A binder at this site on a phage protein from Roseospira must cover exposed aliphatic side chains that lie among acidic residues and open stretches of backbone. The surface is mostly loop, with a short helix and some strand, and any of its polar groups that lose contact with water need a replacement partner. All structures and binding effects described here were calculated, and none was measured.

Target sequence: MGWDDVADALAVTCRDHFGRPVTVQTLDPETGAIGAPYEIVAIFDRPAHPVDAGNSVAVSDSRPCLWLRLADCLVEPESGDRITIDGVPWTVAEKVEDGAGNARLYLHEG

Starting nanobody: QVQLQESGGGLVQAGGSLRLSCAASGNPSSIPNLGWYRQAPGKEREFVAAINLLGSTLYADSVKGRFTISRDNAKNTVYLQMNSLKPEDTAVYYCASANRKYWGQGTQVTVSS

This is the structural model for those sequences.
Amino acid sequence: MGWDDVADALAVTCRDHFGRPVTVQTLDPETGAIGAPYEIVAIFDRPAHPVDAGNSVAVSDSRPCLWLRLADCLVEPESGDRITIDGVPWTVAEKVEDGAGNARLYLHEG
Amino acid sequence: QVQLQESGGGLVQAGGSLRLSCAASGNPSSIPNLGWYRQAPGKEREFVAAINLLGSTLYADSVKGRFTISRDNAKNTVYLQMNSLKPEDTAVYYCASANRKYWGQGTQVTVSS
Repeated sequence: MGWDDVADALAVTCRDHFGRPVTVQTLDPETGAIGAPYEIVAIFDRPAHPVDAGNSVAVSDSRPCLWLRLADCLVEPESGDRITIDGVPWTVAEKVEDGAGNARLYLHEG
Repeated sequence: QVQLQESGGGLVQAGGSLRLSCAASGNPSSIPNLGWYRQAPGKEREFVAAINLLGSTLYADSVKGRFTISRDNAKNTVYLQMNSLKPEDTAVYYCASANRKYWGQGTQVTVSS
């Protein structure tokens, strides 16, 4: 069992316990045409505004984000693609891969 | 690094069928999620179909009901069965990974009326 297999097993467990259905629609980068929607299970983290306890120097990323397994994606989402979560449309602002088969999609509403 | 090789293209009359294959090779830790794209002369490349490791599929509206994507995990190969072909399906068909970083060389499909 390689390291990648262990990491994927953990990702599947996290997806299954913490994930929710989301709808992905990827866009054609040249035409802007919206692709057919499909559903995956991903972990949506919409951070509450943290209470500042006097140390406001943190550069923490508080943007809403979606954590997903890349193996679940039929076409991997990229910047500009649409995600719908509980009927609310989001646009992918940035994709950051963890090198273990997962990614965070940082989102902005709209 | 992953290499993708398409095969199965050719000339067919409208209403006919073709089966495309995409074999993945190189050093992947698992079979990559693969999809098919096509580009007609003078047009932009468009999505056709994709399949993931669990067998879930997605199709462009223009090919739903006529094309079927499938995979053989033992052979690291994805197939596109194209039925009821129309002249509008004439294009170079490309296999690509789900992240669209790896592309095959393309295989020509020509549908004559």

Residues are numbered sequentially along each chain, without an antibody numbering scheme. Target residues are labelled as such, and all others belong to the nanobody.

In the starting model, N33 in CDR1 and N52 in CDR2 hydrogen-bonded to the backbone within target A71 to C73, while A98 and R100 in CDR3 engaged the backbone of target E76. Between these, A50 and framework F47 rested against target L74 and V75, respectively. Each variant was made from, and compared with, the current lead, initially the starting nanobody.

## Variant 1

The mutation N to S at position 99 replaced a CDR3 residue that lay against target E76. It was computed to be favorable, and the variant became the current lead. S99 only grazed target E76, so a smaller side chain may have let the neighbouring A98 and R100 settle more easily.

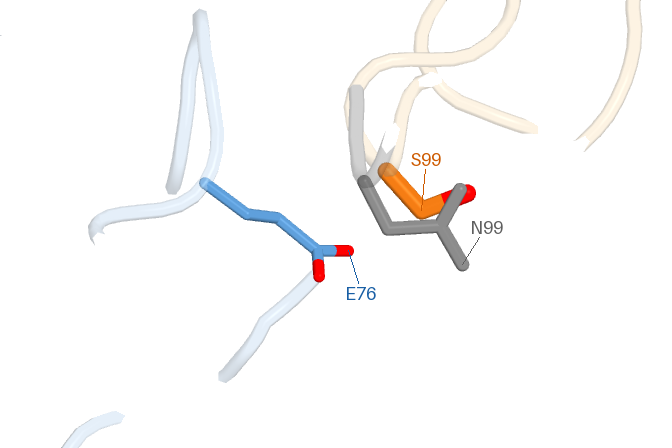
N to S at position 99 beside target E76, with the old side chain gray, the new one orange and target residues blue. Only one of the repeated predictions is pictured each time, with dashes for its possible hydrogen bonds; the text follows the consensus of the predictions, so the two can differ.

## Variant 2

L to A at position 53 was combined with A to I at position 98. L53, in CDR2, had brushed target A71, and A98 had shared a backbone hydrogen bond with target E76. The variant was predicted to bind far worse, and no reliable binding arrangement emerged. A branched isoleucine might have crowded that backbone pairing, but the two mutations were not separated.

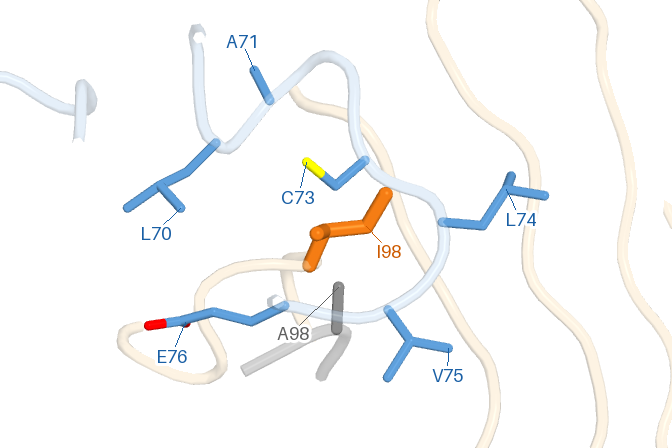
A to I at position 98, with target L70, A71 and C73 to E76.

## Variant 3

I to V at position 31, in CDR1, accompanied L to P at position 54, in CDR2. I31 had made no lasting target contact, and L54 had only skimmed target D72. Predicted binding improved, and both mutations were carried forward. V31 stayed clear of the target, and P54 lay lightly against target R69, A71 and D72. Nearby, P32 now packed against target A71, L53 paired backbones with it, and N33 gained a hydrogen bond to the target L70 backbone. Proline may have stabilized a suitable CDR2 shape, although valine could also have contributed.

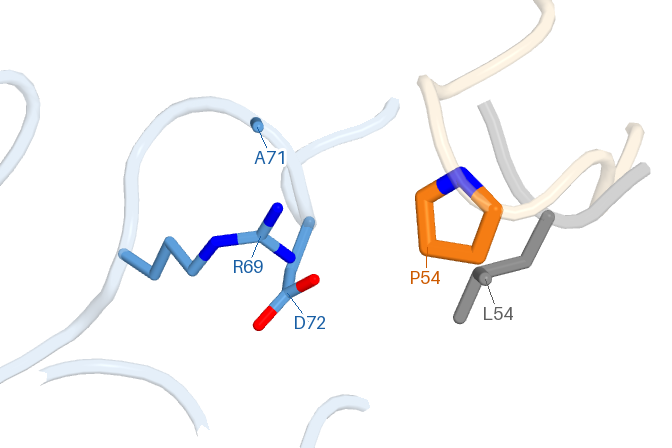
L to P at position 54, with target R69, A71 and D72.

## Variant 4

T to D at position 57, in CDR2, was paired with S to T at position 99. The old residues had made only glancing contacts, T57 with target L74 and S99 with target E76 and E78. The pair was computed to be strongly unfavorable, and the complex could not be modelled with confidence. Either a new charge beside the leucine or branching within CDR3 could have been responsible.

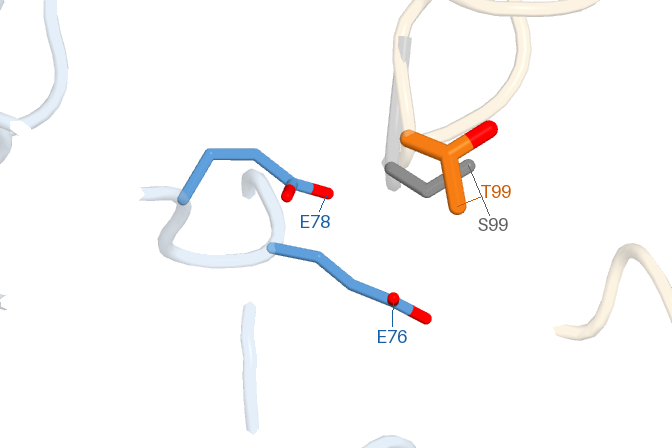
S to T at position 99, with target E76 and E78.

## Variant 5

P to F at position 54 replaced the proline that skirted target R69, A71 and D72. The variant was predicted to bind worse. F54 packed against target A71, and L58 reached target A36, but the packing of P32 on target A71, that of N52 on target D72 and the L53 backbone bond were lost. Proline thus appeared to matter more for positioning its neighbours than for its own contacts.

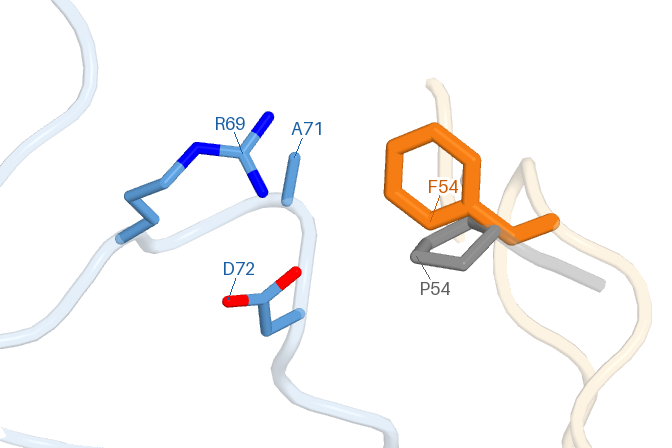
P to F at position 54, with target R69, A71 and D72.

## Variant 6

S to E at position 99 was introduced with R to S at position 100. S99 had been at the fringe of target E76 and E78. R100 had packed against target T26 and V75, hydrogen-bonded to the target L27 and E76 backbones, and formed a salt bridge with target D81. Predicted binding was much worse. The nanobody adopted another orientation, with E99 hydrogen-bonded to target W67 but close to the like-charged target D98, and S100 grazing target W3 and A7. Removing a positive charge while adding a negative one probably made CDR3 a poor match for the original acidic patch.

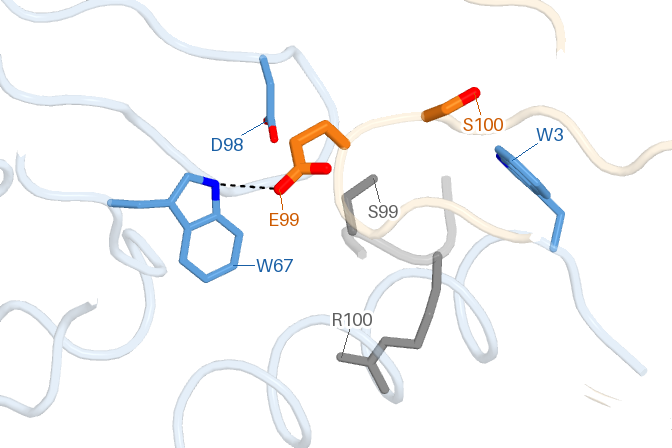
S to E at position 99 and R to S at position 100, with target W3, W67 and D98 and the current lead overlaid on the variant's pose.

## Variant 7

CDR2 received L to I at position 53 and P to I at position 54. L53 had both packed and paired backbones with target A71, and P54 had lightly touched target R69, A71 and D72. Together the mutations were computed to be unfavorable. I53 kept the packing but not the hydrogen bond, and I54 had no persistent contact. As in variant 5, that bond disappeared along with the proline, although branching at position 53 may also have interfered.

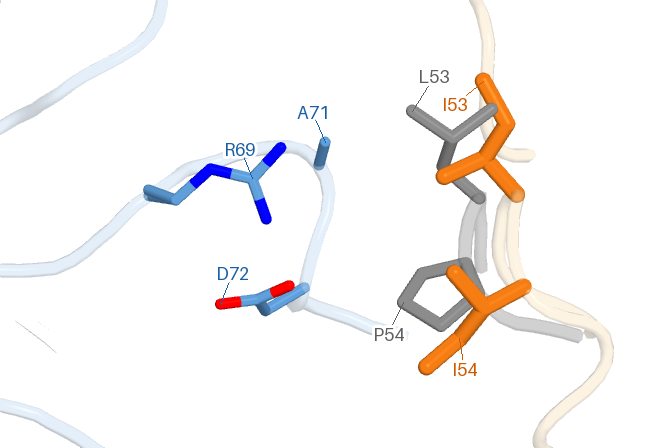
L to I at position 53 and P to I at position 54, with target R69, A71 and D72.

## Variant 8

A to F at position 50 enlarged a CDR2 side chain that sat against target L74. This variant was predicted to bind far worse and yielded no dependable model of the complex. The target leucine probably needed the space that alanine left open.

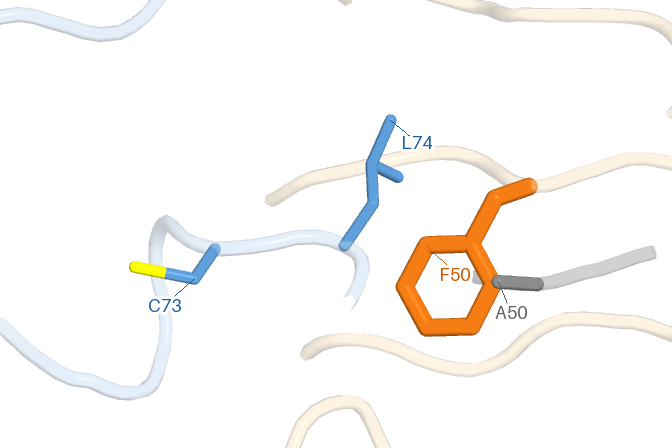
A to F at position 50, with target C73 and L74.

## Variant 9

R to S at position 100 was made alone, removing the side chain that reached target T26, L27, V75, E76 and D81. The computed effect was strongly unfavorable, with no well-defined placement on the target. Losing arginine was therefore damaging even without the glutamate of variant 6, presumably because serine supplied neither its reach nor its charge.

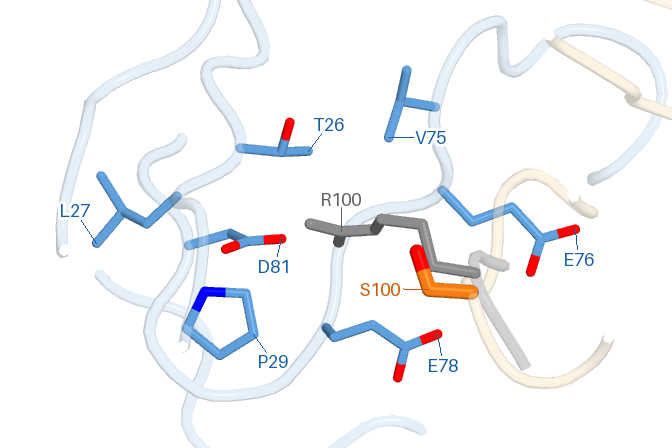
R to S at position 100, overlaid on the current lead's pose, with target residues including T26, L27, V75, E76 and D81.

## Variant 10

G to R at position 55 altered a CDR2 residue with no persistent target contact. The variant was predicted to bind better and became the current lead. R55 made no persistent contact either, so the contacts did not explain the gain. Long-range attraction to the acidic target was one possibility.

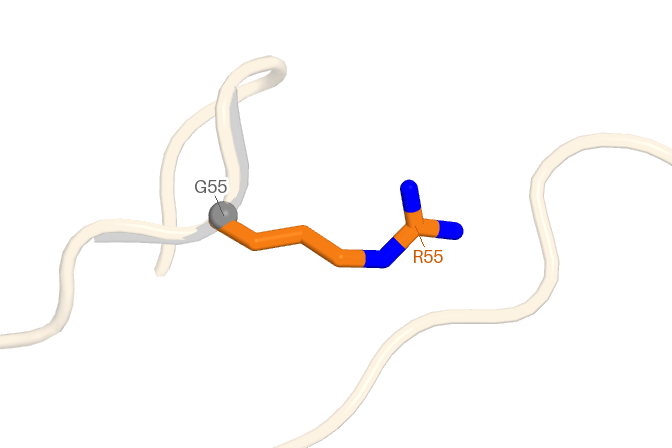
G to R at position 55, with no target residue near enough to be shown.

## Variant 11

N to F at position 52 replaced a residue that hydrogen-bonded to the target D72 backbone and packed against target D72 and L74. The mutation was computed to be highly unfavorable, and the binding mode became uncertain. A phenyl ring could not provide that hydrogen bond and was probably too bulky.

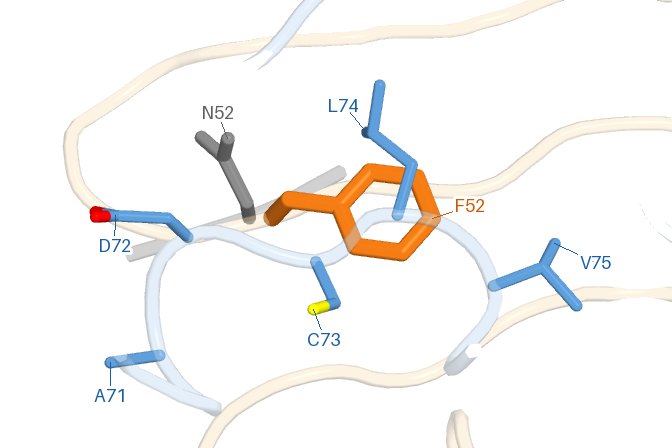
N to F at position 52, overlaid on the current lead's pose, with target A71 to V75.

## Variant 12

P to T at position 28 changed a CDR1 residue that did not regularly touch the target. Predicted binding was essentially unchanged, and the current lead was retained. T28 also stayed off the interface. Elsewhere, K101 gained a salt bridge with target E97 and R100 lost its bond to the target L27 backbone, changes that may have offset each other.

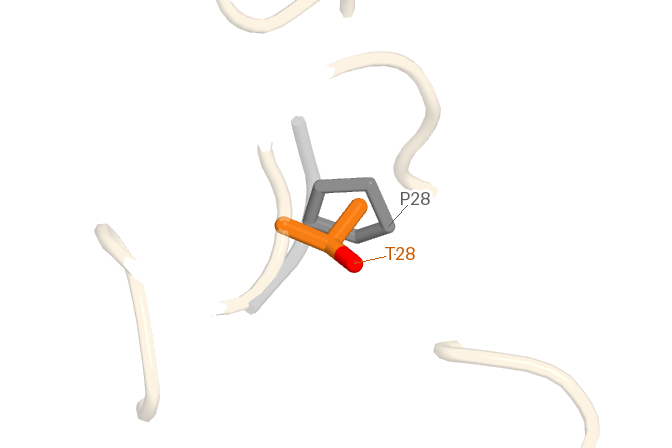
P to T at position 28, with no target residue within drawing range.

## Variant 13

P to K at position 54 was combined with A to F at position 98. P54 had bordered target R69, A71 and D72, and A98 had paired backbones with target E76. The variant was predicted to bind much worse, without a credible docked structure. Loss of the proline, crowding at position 98 or both could have accounted for this.

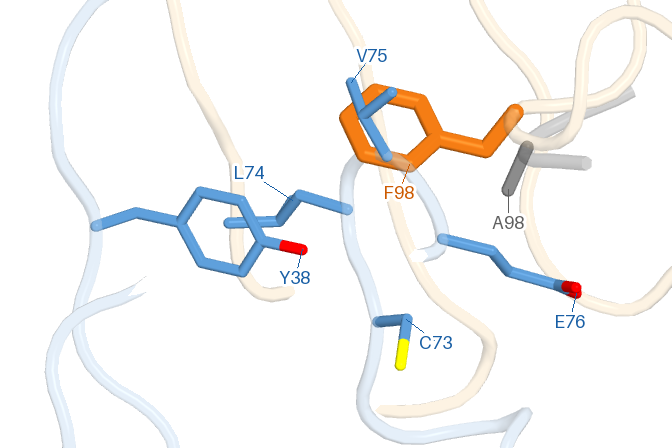
A to F at position 98, overlaid on the current lead's pose, with target Y38 and C73 to E76.

## Variant 14

N to D at position 33 accompanied S to T at position 99. N33 had packed against target A71 and hydrogen-bonded to the target L70, A71 and C73 backbones, whereas S99 had merely brushed target E76 and E78. The combination was computed to be very unfavorable and could not be placed reliably. Aspartate lacks the amide donor suited to backbone carbonyls, but T99 was also present in variant 4, so the cause remained unresolved.

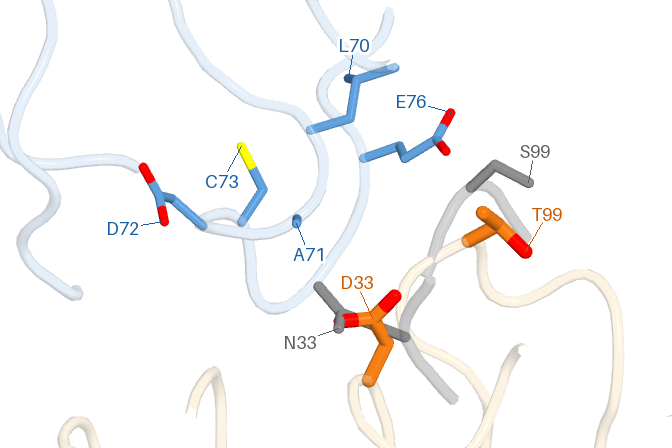
N to D at position 33 and S to T at position 99, with target L70 to C73 and E76.

## Variant 15

N to K at position 52 lengthened the residue that bonded to the target D72 backbone and lay against target D72 and L74. Predicted binding worsened sharply. K52 preserved those contacts, but N33 lost its bond to target L70 and its packing on target A71, and framework E44 came away from target T31. The longer side chain probably shifted the nanobody, suggesting that hydrogen bonding here was insufficient without a compact shape.

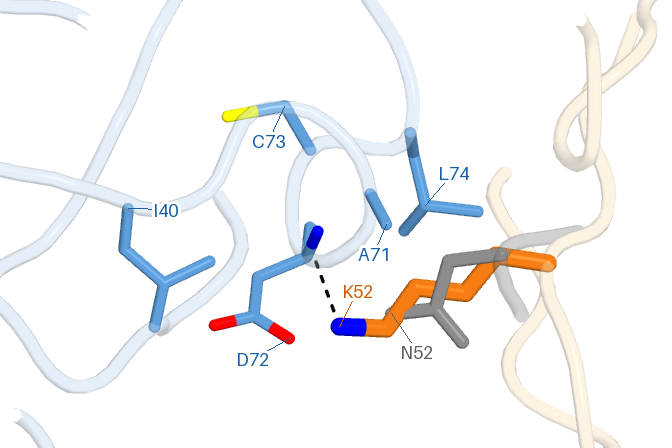
N to K at position 52, with target I40 and A71 to L74.

## Variant 16

S to R at position 99 replaced the serine at the edge of target E76 and E78. The mutation was computed to be strongly unfavorable, and no trustworthy pose was obtained. Although its charge complemented these glutamates, arginine was probably too large, consistent with the earlier preference for serine over asparagine.

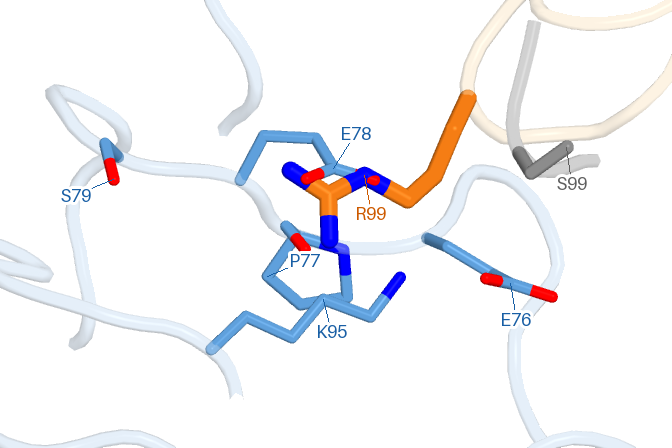
S to R at position 99, overlaid on the current lead's pose, with target E76 to S79 and K95.

## Design requirements

The best design was variant 10, which carried I to V at position 31, L to P at position 54, G to R at position 55 and N to S at position 99. It was predicted to bind far better than the starting nanobody, with moderate confidence in the modelled interface.

Final nanobody: QVQLQESGGGLVQAGGSLRLSCAASGNPSSVPNLGWYRQAPGKEREFVAAINLPRSTLYADSVKGRFTISRDNAKNTVYLQMNSLKPEDTAVYYCASASRKYWGQGTQVTVSS

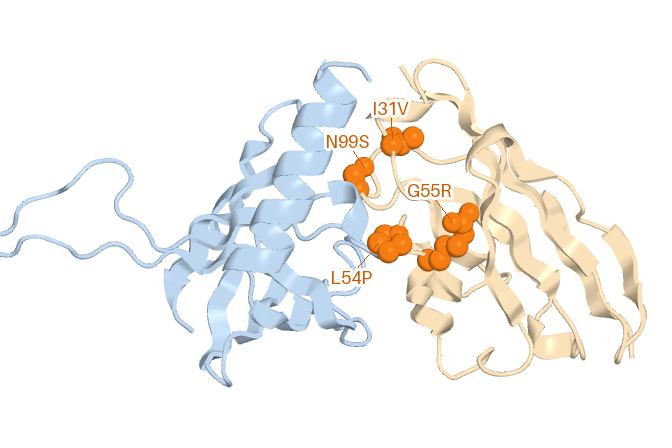
The final complex, with the target pale blue, the nanobody pale orange and side chains that differ from the start as orange spheres.

The predictions favored a close fit along the backbone of target L70 to E76. The compact amides of N33 and N52 and the backbones of L53 and A98 supplied hydrogen bonds, while P32, F47, A50 and L58 covered nonpolar groups on this stretch. Position 100 called for a long, positively charged side chain reaching target D81. Small residues were preferred at positions 50 and 99, and proline at position 54, apparently for loop shape. Arginine at position 55 helped without a lasting contact.

The predictions argued against bulky residues at positions 50, 52 and 99, even with a complementary charge, and against replacing P54 or R100. Larger residues at position 98, threonine at position 99 and acidic residues at positions 33, 57 and 99 also warranted caution, although each was examined only alongside another mutation.